User: The target is NADH-quinone oxidoreductase subunit C from a Candidatus Bathyarchaeota archaeon.

Target sequence: MMILNNGVIRKETSEMLEAEIIRKLEGHFPHNTLKISVSTAGRIFVDVGKENLRDVVTFLVNEGLMHLSAITALNVGNNTEILYHLGGGGILVTLRITIPSNENKISTITDIIPGALLHEREVHDLFGIKFEGHPDLRPLLLPEDWPKDVHPMHRSGKHEDKS

Starting binder: MSLFEELRKKLISSIRELIDMYAEHKEKPPKYIIEGRLARLTINHIKKLVYLAGLPDDEELDEFEKLIDKALDNPIEGVDEVVEFVKERIKKQ

Predicted complex (target, then binder):
């Protein structure tokens, strides 16, 4: 990196990398496969169907976003939204997958990013999401005497209020 | 409402839900021992959601990260301080 003022140069480099990654995503995946947006803070958000999750994760890893900082989940009406936060080179991409809460399962990415192993266990603990293919999907943080099949944040999908 | 505002609103709602979940389990006489593990789980998940929602501005981000680090060293004592920090930022919204 050329040295002048690191803050200024880093800012411009980050914006160029973000635009490049967005361009590559749009060029690699068919039109309307992804919905991409950028926040004012320079974070990239990508809505992805669950059937494309693994391909998009593989693509982002190959582009240098190899650090999975978090997997989080949200209850939204009768759906569960699962967020994958991938980083590298000063860029953060968040993938959002929406699944029906009564299905509550998704493919593991531990074979693509081994570091996902504990993140997926944590989300399973809280929300009961089954990560199909996970090599060791047992409770991580909940105590052993916690009631079986009770997950603190899980909602069955059909409850009183509709969003 | 923009996509970012919609997502941010959902993240804030999820933070409130997580805070309520912790408070409920803290008050109930549990058949299971959940103190340190649940506190740590709560702190870690709040950290992720707060960061994604952009609740601390750039100037407060360092303060928040130091607060999180301190709380993770002693989750039972630290979780309430994290919750208070976050509640104040949610109410300003």
């Amino acid at each position: 990196m050329m040295i002048l003022n690191n803050g200024v140069i880093r800012k411009e480099t980050s914006e160029m990398l973000e635009a490049e990654i967005i361009r590559k995503l749009e060029g690699h995946f068919p039109h309307n496969t992804l919905k991409i947006s950028v926040s004012t803070a320079g974070r990239i958000f990508v809505d992805v169907g669950k059937e494309n999750l693994r391909d998009v994760v593989t693509f982002l890893v190959n582009e240098g976003l190899m650090h999975l900082s978090a997997i989080t989940a949200l209850n939204v009406g009768n759906n569960t939204e699962i967020l994958y936060h991938l980083g590298g080179g000063g860029i953060l991409v968040t993938l959002r997958i929406t699944i029906p809460s009564n299905e509550n399962k998704i493919s593991t990415i531990t074979d693509i990013i081994p570091g996902a192993l504990l993140h997926e266990r944590e989300v399973h603990d809280l929300f009961g999401i089954k990560f199909e293919g996970h090599p060791d999907l047992r409770p991580l943080l909940l105590p052993e005497d916690w009631p079986k099949d009770v997950h603190p944040m899980h909602r069955s999908g059909k409850h009183e209020d509709k969003s | 409402m923009s996509l970012f505002e919609e997502l941010r609103k959902k993240l804030i709602s999820s933070i409130r839900e997580l805070i309520d979940m912790y408070a409920e389990h803290k008050e109930k006489p549990p058949k299971y021992i959940i103190e340190g593990r649940l506190a740590r789980l709560t702190i870690n998940h709040i950290k992720k959601l707060v960061y994604l929602a952009g609740l601390p501005d750039d100037e407060e981000l360092d303060e928040f990260e130091k607060l999180i680090d301190k709380a993770l060293d002693n989750p039972i004592e630290g979780v309430d301080e994290v919750v208070e920090f976050v509640k104040e930022r949610i109410k300003k919204q």

All structures and binding effects here are predicted by computer, not measured.

The first design is R37N+L52F, in the binder's second helix. R37 rests on the target's L141, and L52 on its H85. What happens?

Reply: Predicted binding is about unchanged, so the starting binder remains the parent. N37 keeps touching L141 and hydrogen-bonds to its backbone, while F52 reaches the target's A70 as well as H85. These added contacts bring no clear net benefit.

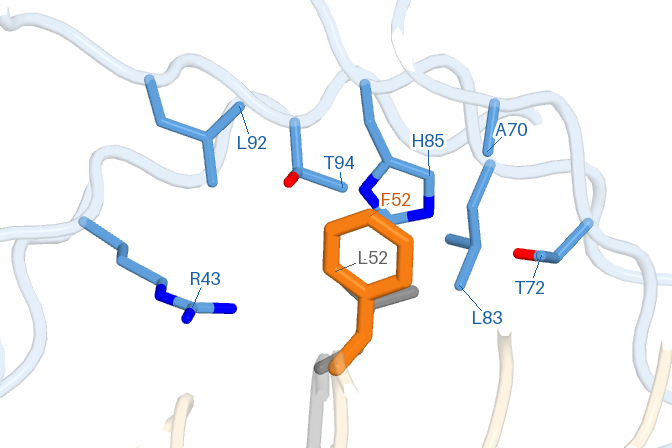
L52F near the target's A70, H85 and L92, with the old side chain gray, the new one orange and target residues blue. These views use one predicted model apiece and draw its polar contacts as dashes; a bond that most other predictions lack is treated as absent in the text.

User: What about R37F+L41F? Both sit against the target's L141, and L41 also touches L126 and L142.

Reply: Predicted binding is weaker, and the model cannot place the binder reliably. The leucine-rich patch suits hydrophobic residues, but two rigid rings a helical turn apart may be too bulky for it.

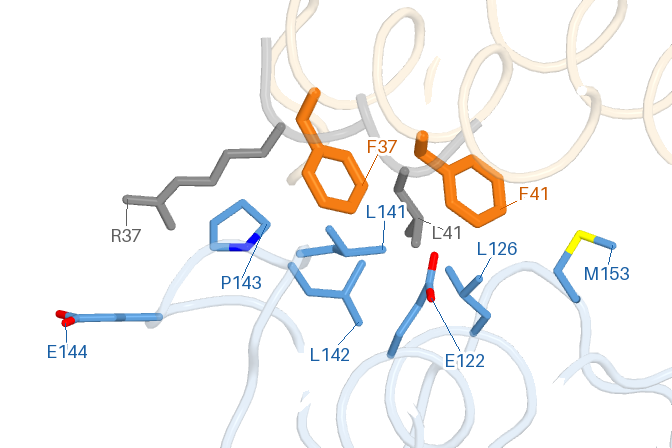
R37F+L41F beside the target's L126, L141, L142 and P143.

User: Next is E17L+L49N. In the first helix, E17 hydrogen-bonds to the target's N75, pairs with R155 and touches M153. In the second, L49 lies on T72.

Reply: Predicted affinity falls, with no dependable model of the complex. Leucine cannot make the salt bridge or the side-chain hydrogen bond, and asparagine offers less nonpolar surface than L49. Either loss could matter.

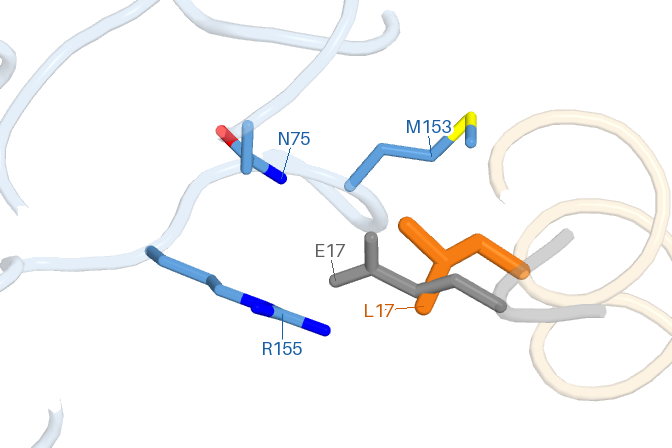
E17L with the target's N75, M153 and R155.

User: How does K10R+L52Y do? K10, in the first helix, touches the target's L74 and V76 and pairs with E81, close to the positive R96. L52 contacts H85.

Reply: It is inferior by the score, and its placement is uncertain. Arginine keeps the charge but might crowd R96, while tyrosine adds a hydroxyl that may lack a partner where phenylalanine was tolerated.

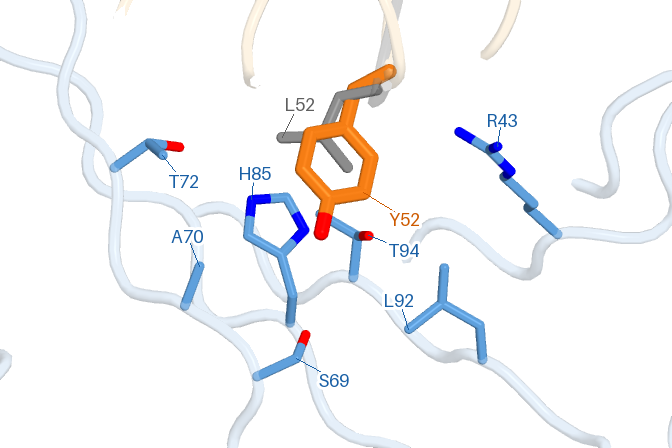
L52Y among the target's S69, A70, H85 and L92.

User: And R37Y+L52R, changing the residues that meet the target's L141 and H85?

Reply: Predicted binding is reduced, and no trustworthy arrangement emerges. The same two positions accepted asparagine and phenylalanine, so the trouble may be a ring at 37, a charge at 52, or both.

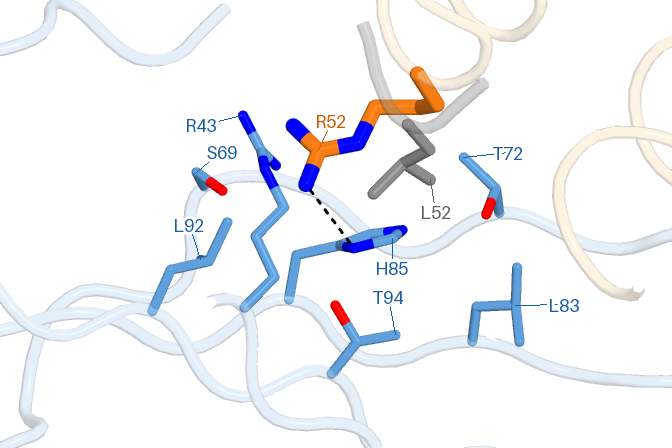
L52R near the target's R43, H85 and L92.

User: E17T+L18Y alters neighbors in the first helix. Both touch the target's M153, and E17 has its polar links to N75 and R155. What is the result?

Reply: The design has weaker predicted binding and no settled position on the target. Threonine is uncharged and probably too short to reach R155, and tyrosine may overfill the space by M153.

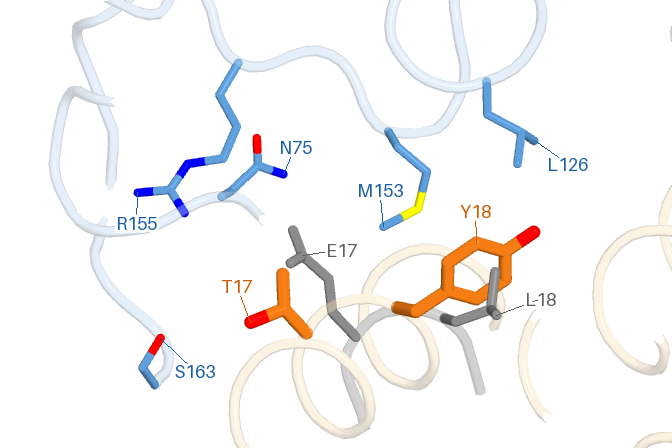
E17T+L18Y with the target's N75, L126, M153 and R155.

User: What does L41D+H45L do? Both second-helix residues lean on the target's L126, with L41 also against L141 and L142.

Reply: Predicted affinity drops, and the binding geometry is unresolved. Aspartate would put a negative charge among leucines and near the target's E122, a plausible penalty, though H45L may contribute too.

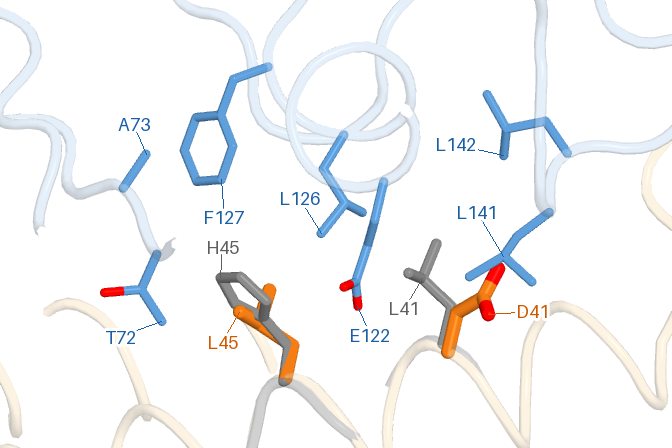
L41D+H45L, laid onto the parent's pose, with the target's T72, E122, L126, L141 and L142.

User: Now K10E+E17I. K10 forms a salt bridge with the target's E81, and E17 forms one with R155.

Reply: This one scores as inferior, without a credible docked structure. Neither original salt bridge can survive. Glutamate at 10 might attract the target's R96, but it would also face the like charge of E81.

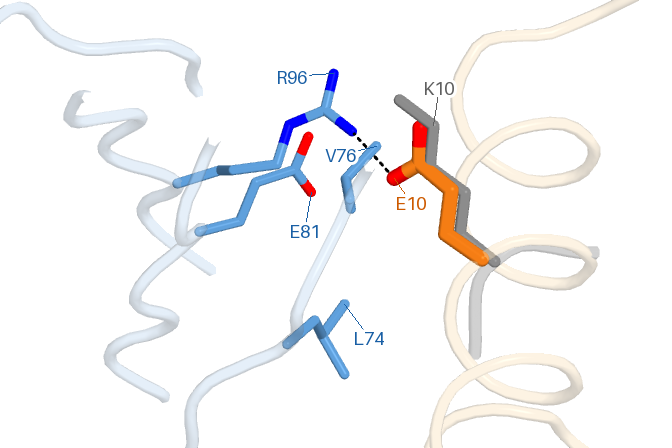
K10E beside the target's L74, V76, E81 and R96.

User: What about L7V+L41V? In the first helix, L7 sits against the target's F45, while L41 covers L126, L141 and L142.

Reply: Predicted binding weakens, and the model is unsure where the binder goes. Valine is still hydrophobic, but it is shorter and less suited to helices, so it may leave gaps at either patch.

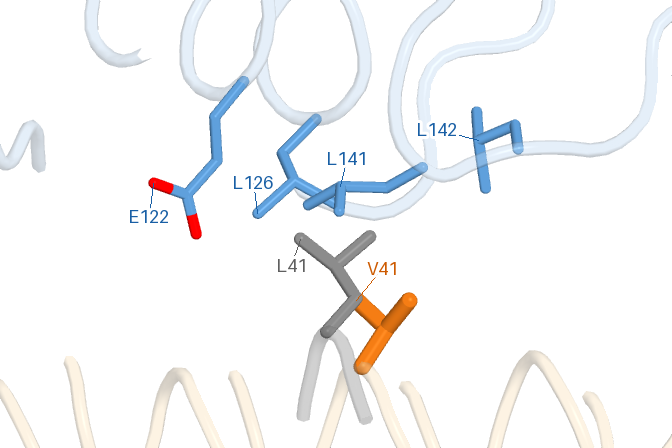
L41V facing the target's E122, L126, L141 and L142.

User: S14R+M21R comes next, both in the first helix. S14 only grazes the target's A73 and L74, and M21 lies against P152 and M153.

Reply: Predicted affinity is lower, with no reliable complex to inspect. Two long, charged side chains would face largely nonpolar surface, and arginine may not fit the space that serine occupies.

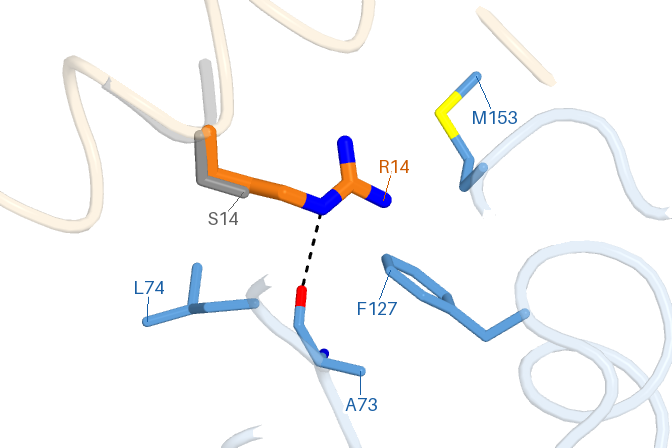
S14R near the target's A73, L74, F127 and M153.

User: How does L18M+L52F fare? L18 touches the target's M153, and L52 its H85.

Reply: Predicted binding is improved, and this design becomes the parent. M18 keeps M153 and extends to L126. F52 covers A70 and H85, and its backbone hydrogen-bonds to R43. Elsewhere, the binder's E6 pairs with the target's R96, and L7 reaches L83. Fuller hydrophobic packing is a likely reason. L52F gave no net gain alongside R37N, but neither mutation appears alone, so the credit stays shared.

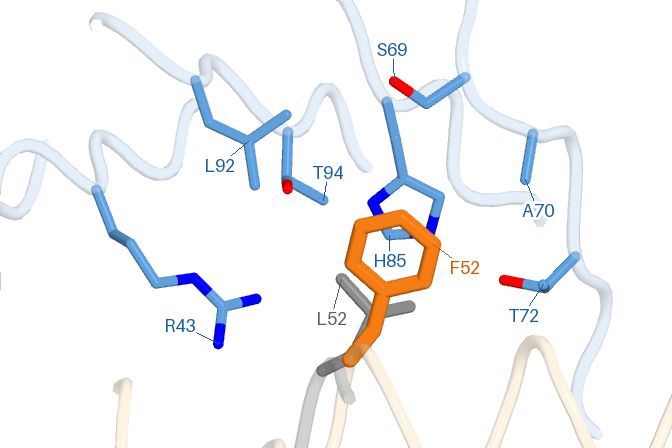
L52F with the target's R43, A70, H85 and L92.

User: On that parent, what does F4L+L7Y do? Near the start of the first helix, F4 contacts the target's S37, V38, S39 and F45, and L7 contacts F45 and L83.

Reply: Predicted affinity rises sharply, making this the new parent. L4 keeps S39 and F45, and Y7 spans F45, L74 and L83. The binder's L3 now settles against F45 and D47, with a backbone hydrogen bond to S37. A few contacts disappear, including the binder's M21 with P152 and K48 with A70. Moving the ring from 4 to 7 may let the helix end sit more snugly on the target's strands.

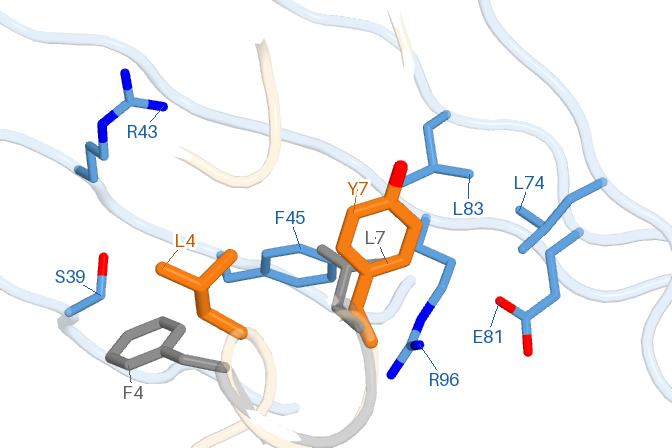
F4L+L7Y against the target's S39, F45, L74 and L83.

User: Then L3E+Y7L? L3 lies across the target's K35, I36, S37, F45, V46 and D47, and Y7 touches F45, L74 and L83.

Reply: Predicted binding is much weaker, and the binder loses its well-defined placement. Glutamate would replace a broad nonpolar contact with a charge near D47, while leucine gives up the reach of the ring. The pair suggests this end of the helix matters greatly.

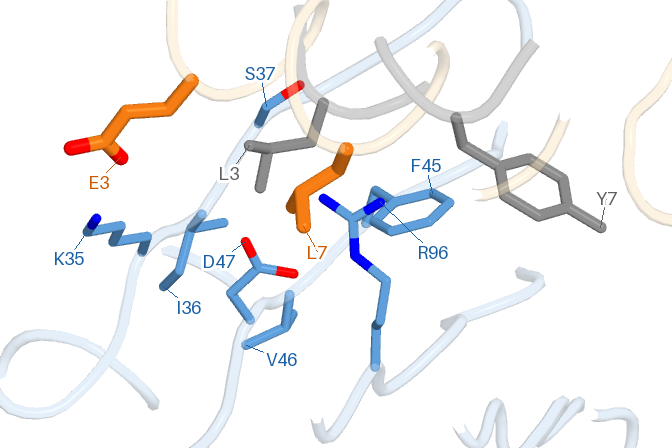
L3E+Y7L, laid onto the parent's pose, with the target's K35, S37, F45 and D47.

User: What about I34R+L49Q, in the second helix? I34 touches the target's W146, and L49 its T72 and L74.

Reply: Predicted binding is essentially the same, and the parent stays. R34 contacts P143 and forms a salt bridge with D145, while Q49 hydrogen-bonds to the backbone of A73. The binder's S14 loses its hydrogen bond to N75. The new polar links may simply offset what is given up.

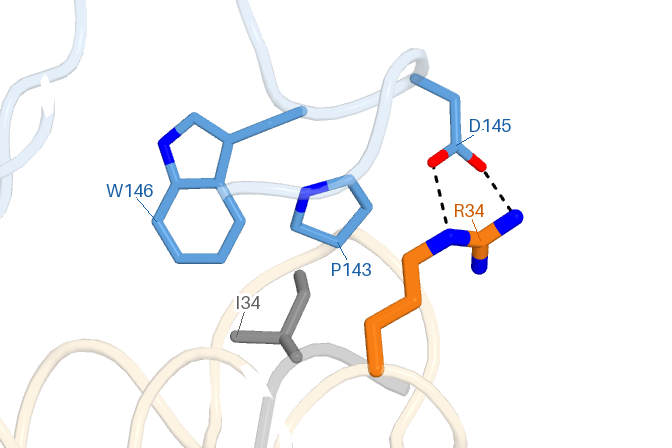
I34R beside the target's P143, D145 and W146.

User: And M21K+H25F, late in the first helix? M21 rests on the target's M153, and H25 on P152.

Reply: Predicted affinity holds roughly level, so neither mutation is kept. K21 still touches M153, presumably through its carbon chain, and F25 spreads over W146, V150 and P152. The hydrogen bond to the target's N75 now comes from E17 instead of S14. The contacts do not explain why the wider packing brings no gain.

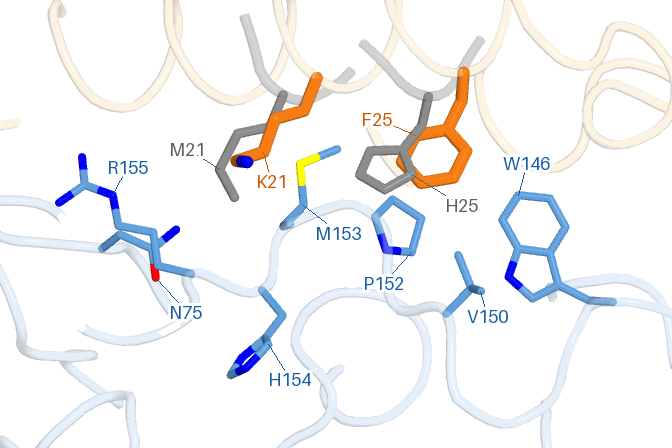
M21K+H25F along the target's W146, V150, P152 and M153.

User: What happens with S14V+E17H? S14 touches the target's L74 and hydrogen-bonds to the backbone of N75, and E17 pairs with R155.

Reply: By the score it is about even with the parent, which is retained. V14 keeps the L74 contact without the hydrogen bond, and H17 hydrogen-bonds to R155. A polar residue long enough to reach R155 may be sufficient at 17. That would fit the setbacks with leucine, threonine and isoleucine, though each came with a second mutation on the starting binder.

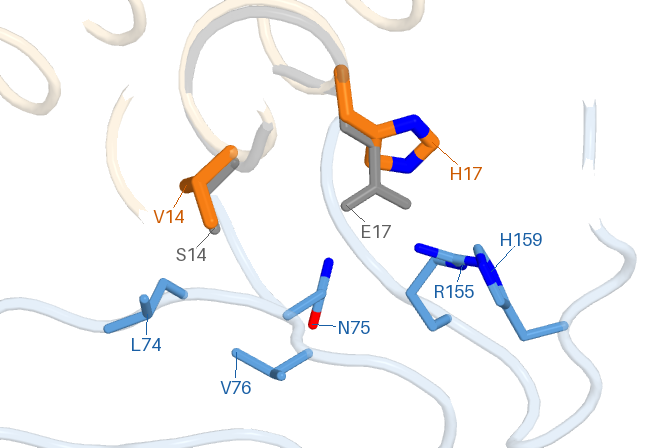
S14V+E17H with the target's L74, N75 and R155.

User: How about L41Y+H45S? L41 contacts the target's E122, L126, L141 and L142. H45 contacts T72, L126 and F127 and hydrogen-bonds to the backbone of A73.

Reply: Predicted binding is greatly reduced, and the binder sits differently on the target. Y41 leaves L141 and L142, touches E122, L126, F127 and M153, and takes over the bond to A73. S45 only brushes T72. The ring seems to move into space vacated by histidine, at the expense of the original fit.

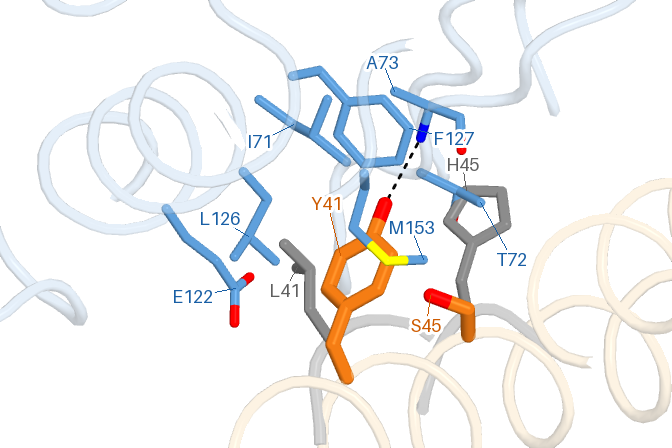
L41Y+H45S, with the parent laid onto the new pose, near the target's T72, A73, L126 and F127.

User: Which design is best overall, and what does this target want?

Reply: The best carries F4L+L7Y+L18M+L52F, with a confidently modelled interface and far stronger predicted binding than the start.

Final binder: MSLLEEYRKKLISSIREMIDMYAEHKEKPPKYIIEGRLARLTINHIKKLVYFAGLPDDEELDEFEKLIDKALDNPIEGVDEVVEFVKERIKKQ

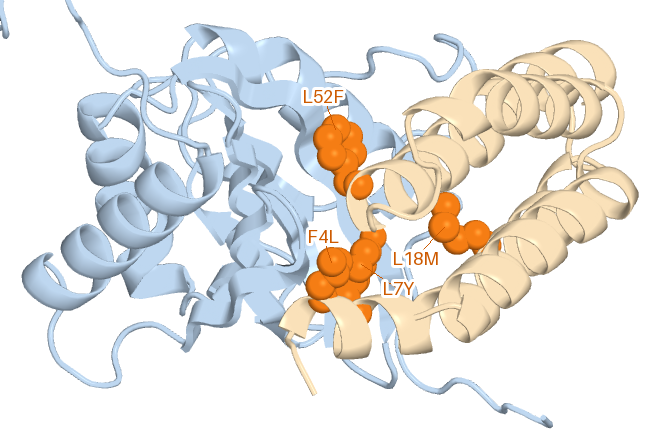
The whole final complex, with the target pale blue, the binder pale orange and the side chains changed from the start as orange spheres.

The predictions favor two helices with closely fitted hydrophobic side chains, although paired mutations leave each position's share uncertain. On the first helix, they favor leucines at 3 and 4 and tyrosine at 7 around the target's F45, and methionine at 18 by F127 and M153. Polar support comes from K10 facing E81 and from glutamate or histidine at 17 facing R155.

On the second helix, they favor leucine at 41 against the target's L126, L141 and L142, histidine at 45 by the backbone of A73, and phenylalanine at 52 over A70 and H85. Every design replacing L41, whether with a larger, smaller or charged residue, fares worse. Binder positions 21, 25, 34 and 49 accept some substitutions without benefit.

The predictions argue against acidic residues at 3, 10 or 41, rings at 37 or 41, tyrosine or arginine at 52, arginine at 14, and nonpolar or short side chains at 17.